A tryptophan sits at the end of a strand, with a proline just behind it, and together they mark one side of the site we are looking at. They belong to our target, a CYTH domain-containing protein from Alphaproteobacteria.

Here is the target: MRTGADEAAAPKYAHIERERRWLIDPTRLPPLPADHVLIEDRYLAGTRMRLRRMTDSGGGGVALKLTKKYPADDPLARAIVTAYLDEPEYALLAELPGTAIVKRRYDLVSGDLTYSVDRFEGALAGLILAEIEWPDDRGLRGLPAPPGTIREVSDDPRYQGGSLVAHGIPKED

And here is the starting binder, a nanobody of 113 residues: QVQLQESGGGLVQAGGSLRLSCAASGNIRFIKHRGWYRQAPGKEREFVAAILGPRVIVYADSVKGRFTISRDNAKNTVYLQMNSLKPEDTAVYYCASFGNGYWGQGTQVTVSS

Co-folded model of the target and the binder:
């Protein structure tokens, strides 16, 4: 198991997820479409694994997956492994200890780009994060921030899901 | 459930052409942007090409000018036209959906010298 000293070595079946993330001011957020995906995450206790249920707001169905994100030196590029689940598999894994996050994910089109805007609910209500995934490092670093941005939080671990479930919304002073 | 299925791989001589297809099925509402990655034996998976919006297409430098990505929205299918193939293009080619992390099973492309 890799734990720090060997973080550059991705597991055999991992995908490198390249993304940037921004903290969004709710008062400056452009109108969002009604269509969204309800995301119910369970961060499994003692692990780096997240169980996810995604429900289309328009009745287009449900997707279920388990993802493990590996630590990385580059906060914009993380190795991930994902297993697609059927309902019985999800039900068994949902019994494991963990902490839930609920958010709604909307598409925000700005120019030719589409950002994902997450509006958190429950204990994290009021938090809005935007993100965009890109296939290569140079292209990703060149993208503009989305409308409504307070600041980029890509390299701020306090805004990652595991930290949000443990510590809540970070204070900005 | 979402599935991505690649097809069109095979054996071809250097300088030849192949066309790969990636058909999406199941709950396609969760399919975002699609692209192609490849992995040669002993190497890390690398990006090839992606359609990231109505007019946003990105290519890896190693394939620009030789590969063309396109889509047929009516068939929920993305294509990769590969021309002027080289032995270093030999790999398993994977279709992927950006943003939601769906991957196909892969299709082998082998370019002989």
């Amino acid at each position: 198991m890799r734990t720090g000293a060997d973080e550059a070595a991705a597991p055999k079946y991992a995908h490198i997820e390249r993304e940037r993330r921004w903290l969004i001011d709710p008062t400056r957020l452009p109108p969002l479409p009604a269509d969204h995906v309800l995301i119910e995450d369970r961060y499994l206790a003692g692990t780096r694994m997240r169980l996810r249920r995604m429900t289309d707001s328009g009745g287009g169905g449900v997707a279920l997956k388990l993802t493990k994100k590996y630590p990385a030196d580059d906060p914009l590029a993380r190795a991930i492994v994902t297993a697609y689940l059927d309902e019985p598999e999800y039900a068994l894994l949902a019994e494991l200890p963990g902490t839930a996050i609920v958010k709604r994910r909307y598409d925000l089109v700005s120019g030719d780009l589409t950002y994902s805007v997450d509006r958190f609910e429950g204990a994290l209500a009021g938090l809005i994060l935007a993100e965009i995934e890109w296939p290569d490092d140079r292209g990703l670093r060149g993208l503009p921030a989305p409308p409504g941005t307070i600041r980029e939080v890509s390299d701020d671990p306090r805004y990652q899901g595991g930290s949000l479930v443990a510590h809540g919304i970070p204070k900005e002073d | 459930q979402v599935q991505l299925q690649e097809s069109g791989g095979g054996l071809v001589q250097a300088g030849g052409s192949l066309r790969l297809s990636c058909a999406a099925s199941g709950n396609i509402r969760f399919i975002k942007h699609r692209g192609w990655y490849r992995q040669a034996p002993g190497k890390e998976r690398e990006f090839v090409a992606a359609i990231l919006g109505p007019r946003v297409i990105v290519y890896a430098d190693s394939v620009k000018g030789r590969f063309t990505i396109s889509r047929d929205n009516a068939k929920n299918t993305v294509y990769l036209q590969m021309n002027s193939l080289k032995p270093e293009d030999t790999a398993v080619y994977y279709c992927a959906s950006f943003g939601n992390g769906y991957w196909g099973q892969g299709t082998q492309v082998t370019v002989s010298s």

Every structure and every verdict on binding comes from computation, with nothing measured. Numbering runs sequentially along each chain, without an antibody scheme. A script picks substitutions in the binder, and each step is compared with the parent, the best design so far.

In the first step, N27S, F30G, R55G and F98W make the binder far less sticky in the prediction. No reliable pose emerges. In the parent, F30 of CDR1 lies across the target's V37, M54 and A63, and R55 of CDR2 pairs with the target's D112. Glycine can do neither job, though we cannot divide the blame.

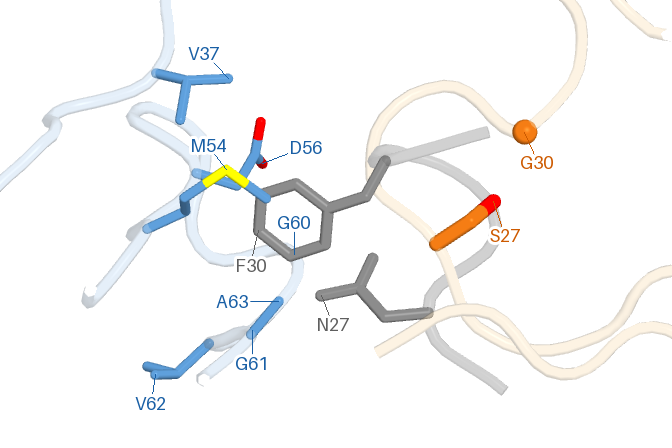
F30G and N27S, laid onto the parent's pose near V37, M54 and A63, with old side chains gray, new ones orange and target residues blue. Only one of the repeated predictions is pictured each time, with dashes for its possible hydrogen bonds; a bond that most other predictions lack is treated as absent in the text.

Next, the N27Q, R29K, H33K, N100S variant is a stronger predicted binder, and becomes the parent. Where H33 only grazed the target's T114, K33 hydrogen-bonds to its backbone. Q27 settles against the target's G61, while K29 and S100 preserve the bonds to its D56 and K65. Longer polar side chains may simply reach better.

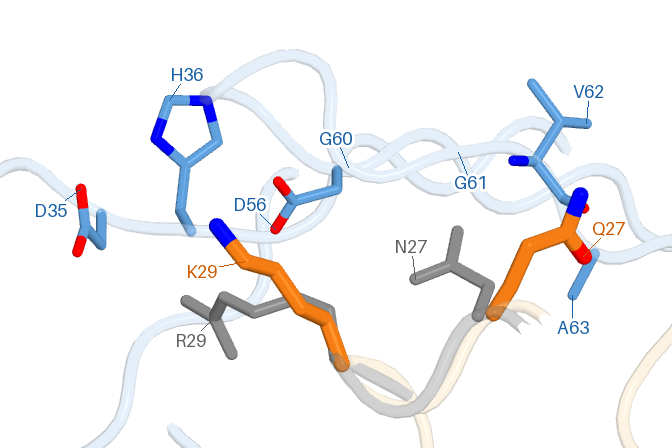
R29K and N27Q near the target's D56 and G61.

The way I read the prediction, K33Y with Y102H is a loss for binding. Both new rings still touch and hydrogen-bond to their target partners, T114 and Y84. But the binder's K29 loses its salt bridge to the target's D56, which may be part of the cost.

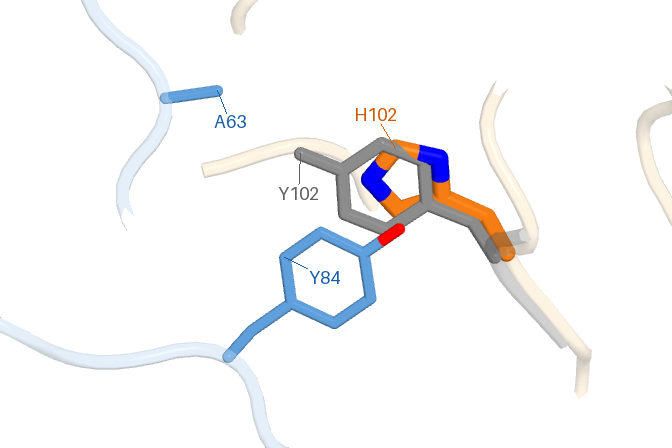
Y102H beside the target's A63 and Y84.

The G101R, Y102S mutant should bind much less avidly than the parent. In CDR3, R101 gains salt bridges to the target's E17 and E133, which sounds attractive. Yet serine gives up the ring that rested on the target's Y84, and the binder's G99 loses its backbone bond to E133. New charge pairs evidently need not compensate.

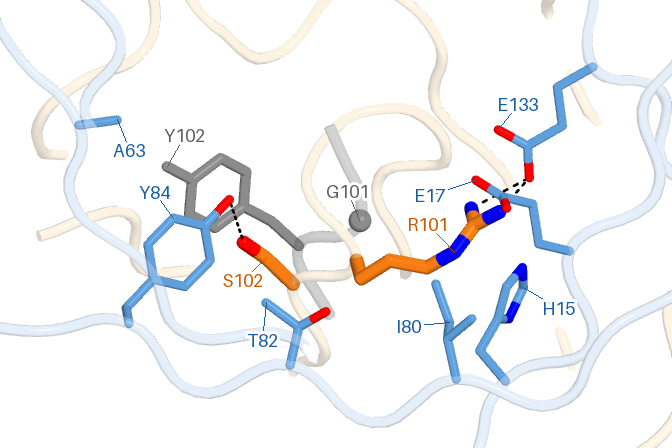
G101R and Y102S near the target's E17, Y84 and E133.

With F30S, L52S and G101L, predicted association is strongly disfavored, and again no dependable pose appears. Serines replace the ring on the target's V37 and M54 and the leucine on its W134 and P135. Stripping two hydrophobic contact points at once is a plausible cause.

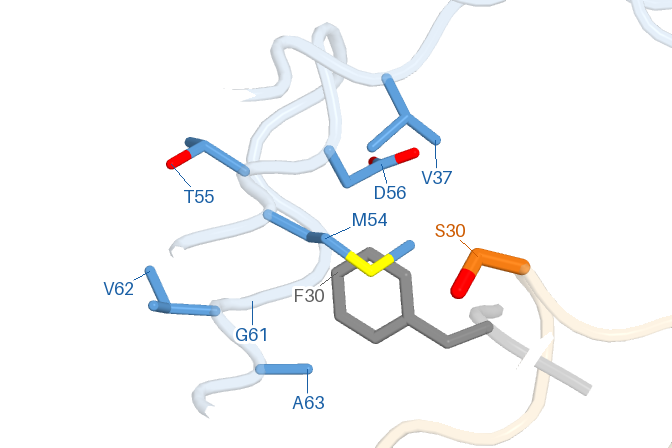
F30S, overlaid on the parent's pose near the target's V37, M54 and A63.

Now G101D and Y102F boost predicted binding, and we carry both forward. D101 keeps the backbone bond to the target's Y84, touches its I80 and hydrogen-bonds to its T82. F102 extends the ring's contacts from Y84 to the target's M54 and A63, a greasy surface that probably suits a ring without a hydroxyl.

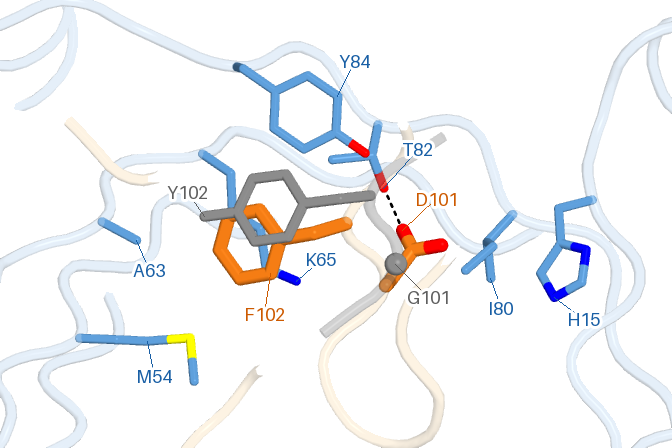
G101D and Y102F among the target's M54, A63, T82 and Y84.

Q27N and K29R leave the modelled binder about as sticky as before, so the parent stays. N27 hydrogen-bonds to the target's D56, which Q27 hardly reached. R29 pairs with the target's D35 and D56, where K29 paired with its D107. This looks like an even trade along an acidic patch.

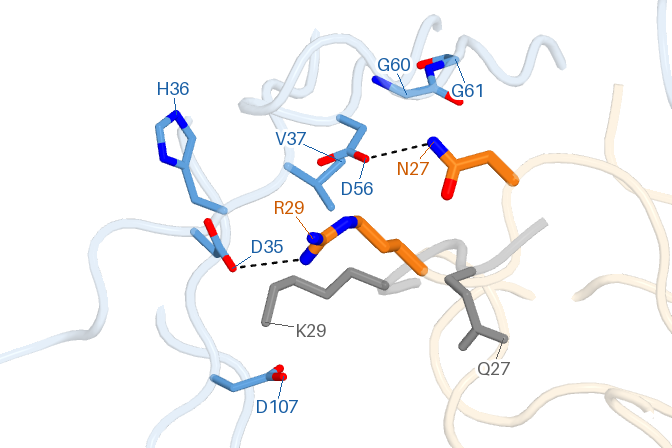
K29R and Q27N near the target's D35, D56 and D107.

The K33Q, V58L variant is an equivalent predicted binder, and is set aside. Q33 loses the bond to the target's T114 backbone, while L58 covers its W134 and P135 as valine did. Position 58 seems to have room for a larger aliphatic side chain.

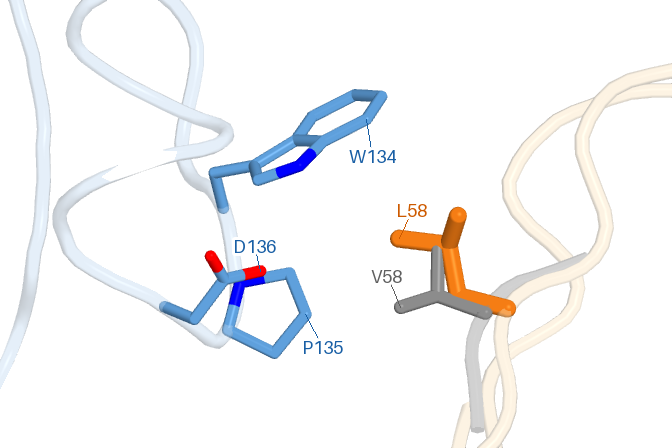
V58L against the target's W134 and P135.

I read F30M, K33L and F98Y as a large predicted loss. M30 still touches the target's M54 but leaves its V37 and A63, and L33 finds no steady partner. Y98 hydrogen-bonds to the target's S116 instead of resting on its E133 and P135. Perhaps neither a flexible chain nor a polar-tipped ring fits as phenylalanine does.

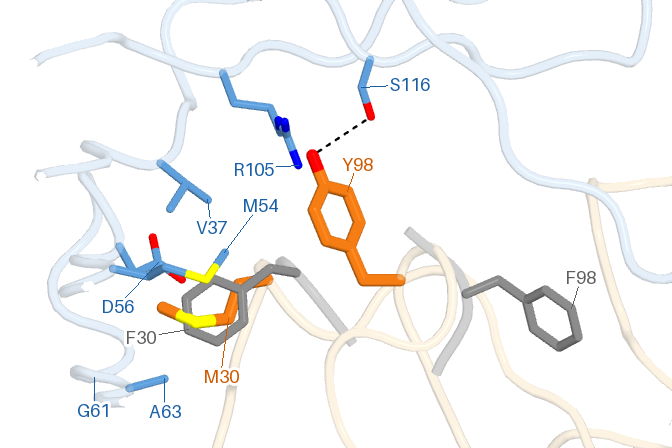
F30M and F98Y near the target's V37, M54 and S116.

The L52I, V56A, S100T, F102I mutant should bind less avidly than the parent. T100 picks up the target's M54, but the others retreat: I52 lets go of the target's P135, A56 scarcely reaches its D112 and W134, and I102 only brushes its A63 and Y84. Thinner hydrophobic coverage is the likely price.

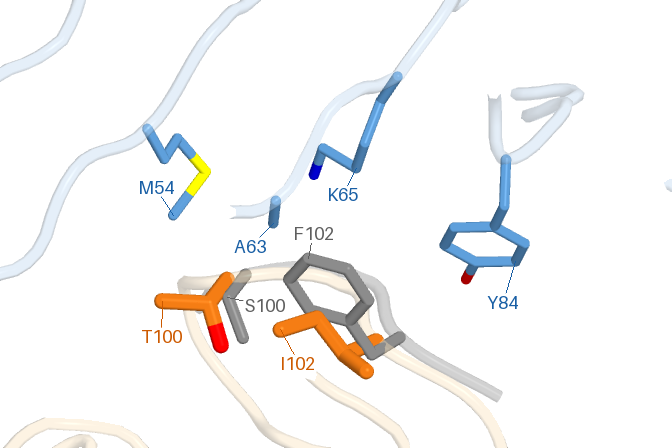
F102I and S100T near the target's M54, A63 and Y84.

For the binder carrying Q27N, K29R and S100Y, predicted association is favored, and this is our new parent. The first two substitutions made no difference by themselves, so the gain points to S100Y. Tyrosine retains serine's backbone bond to the target's K65 and adds a ring against its V37, M54 and R105. Meanwhile R29 pairs with the target's D35, D56 and D107.

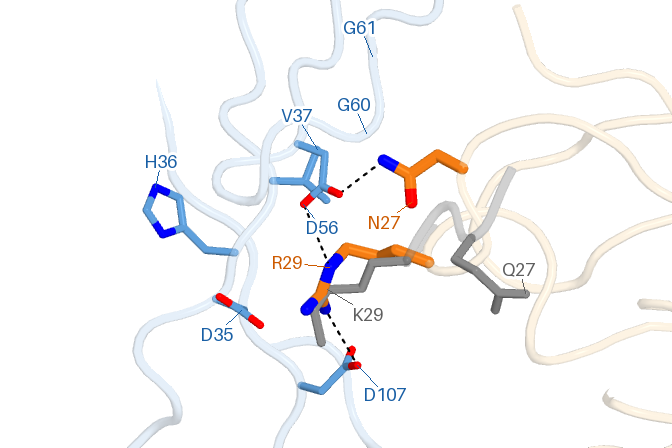
K29R and Q27N with the target's D35, V37, D56 and D107.

N27S with D101G does not alter predicted binding, and we keep the parent. Serine bonds to the target's D56 as asparagine did. Glycine drops the bond to the target's T82 but holds the backbone bond to its Y84, so the aspartate side chain appears dispensable here.

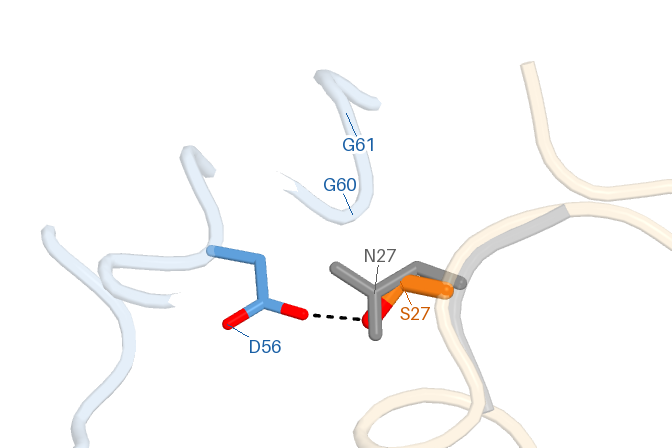
N27S beside the target's D56 and G60.

Together, I57L, Y100S, D101G and F102Y render the modelled binder less sticky. Position 57 has no steady contact either way, and G101 was just tolerated. That casts suspicion on the rings: S100 abandons the target's V37, M54 and R105, and Y102 keeps its Y84 but loses its M54 and A63.

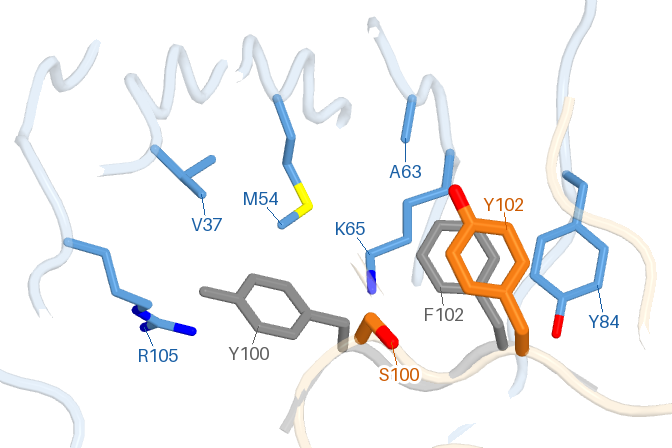
Y100S and F102Y near the target's V37, M54, Y84 and R105.

The R29F, L52R, F98L, F102K variant is a far weaker predicted binder. It adopts a different pose, with F29 on the target's V37, M54 and A63, where F30 used to lie. R52, L98 and K102 make no lasting contact. Charged side chains presumably suit those hydrophobic seats poorly, and the salt bridges of R29 are gone too.

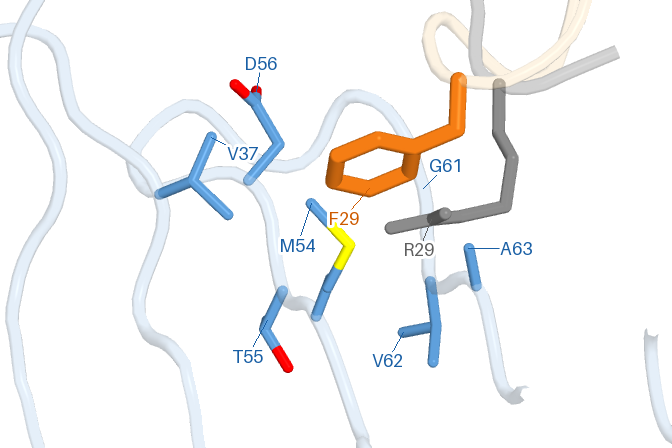
R29F near the target's V37, M54 and A63, with the old binder laid onto the new pose.

As I see it, L52N with G99N is a heavy loss in predicted binding. N52 leaves the target's W134 and P135 to hydrogen-bond with its T114. N99 lacks glycine's backbone bond to the target's E133, perhaps because a side chain crowds the loop.

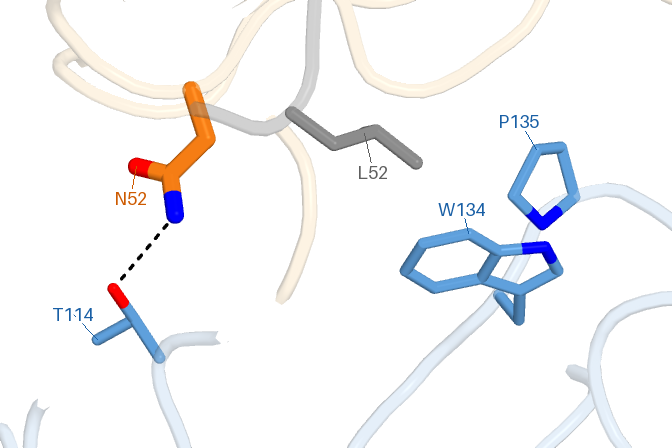
L52N near the target's T114, W134 and P135.

The L52P, Y100S, F102Y mutant should bind far less avidly than the parent. Proline still touches the target's W134 and P135, but positions 100 and 102 again surrender their contacts around its M54. The binder's N27 also comes away from the target's D56.

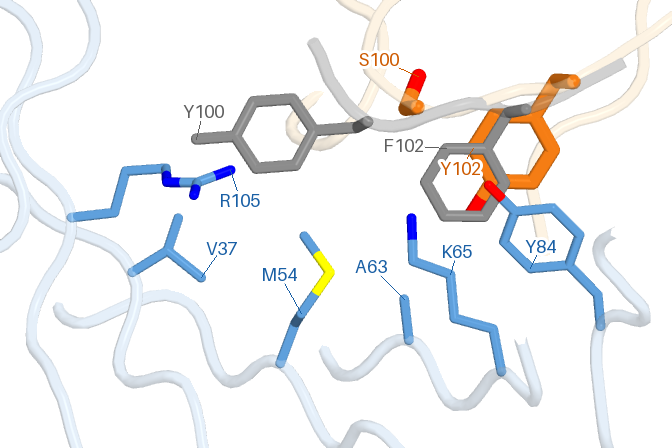
Y100S and F102Y by the target's M54, K65 and Y84.

With L52M, Y100S and F102Y, predicted association is disfavored, though less severely. Both CDR3 positions again lose the target's M54, and M52 covers its W134 and P135. Only position 52 differs from the previous variant, so methionine is better tolerated than proline. The contacts at that position do not explain why; proline may strain the backbone.

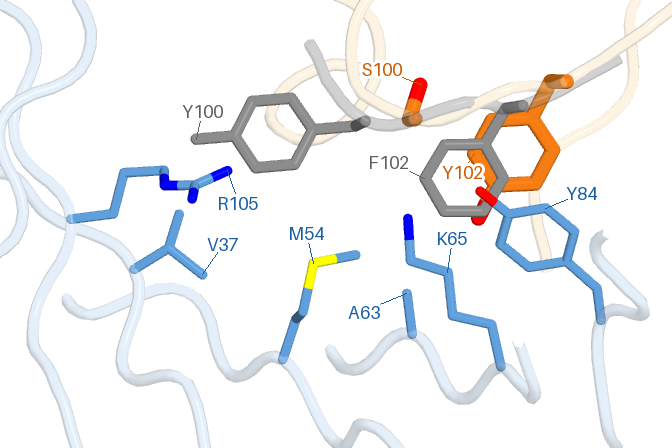
F102Y and Y100S near the target's V37, M54, A63 and Y84.

So the best design is the one made by Q27N, K29R and S100Y. It has a confidently modelled interface and is predicted to bind far better than the start, from which it differs by H33K, N100Y, G101D and Y102F.

Its sequence is: QVQLQESGGGLVQAGGSLRLSCAASGNIRFIKKRGWYRQAPGKEREFVAAILGPRVIVYADSVKGRFTISRDNAKNTVYLQMNSLKPEDTAVYYCASFGYDFWGQGTQVTVSS

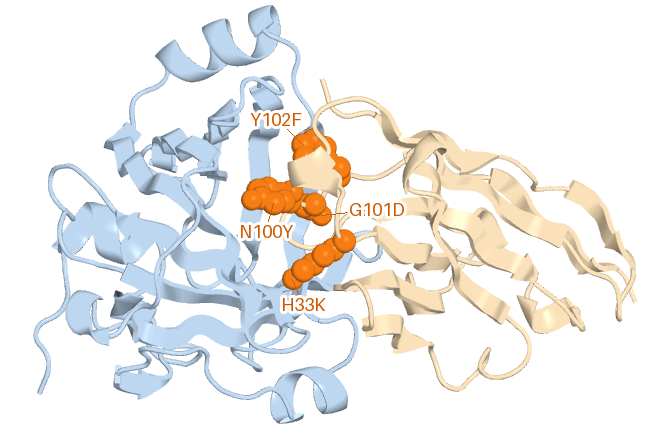
The whole final complex, target pale blue and binder pale orange, with side chains that differ from the start as orange spheres.

What does this target want? The predictions favor aromatic rings around its M54: the binder's F30 toward V37 and A63, Y100 toward V37 and R105, and F102 toward A63 and Y84. Support is most direct for Y100, since the others changed only in company. Over the target's W134 and P135, they favor hydrophobic cover from the binder's L52, V56, V58 and F98, with leucine also acceptable at 58.

Around these patches, the favored design sets positive binder residues against target aspartates: R29 against D35, D56 and D107, K32 against D107, and R55 against D112. It keeps glycine at 99, and CDR3 backbone bonds to the target's K65, Y84 and E133. Binder positions 27, 33 and 101 allow some latitude.

The predictions argue against shrinking the rings, against polar residues or proline at 52, and against giving up hydrophobic contact for an extra hydrogen bond or salt bridge.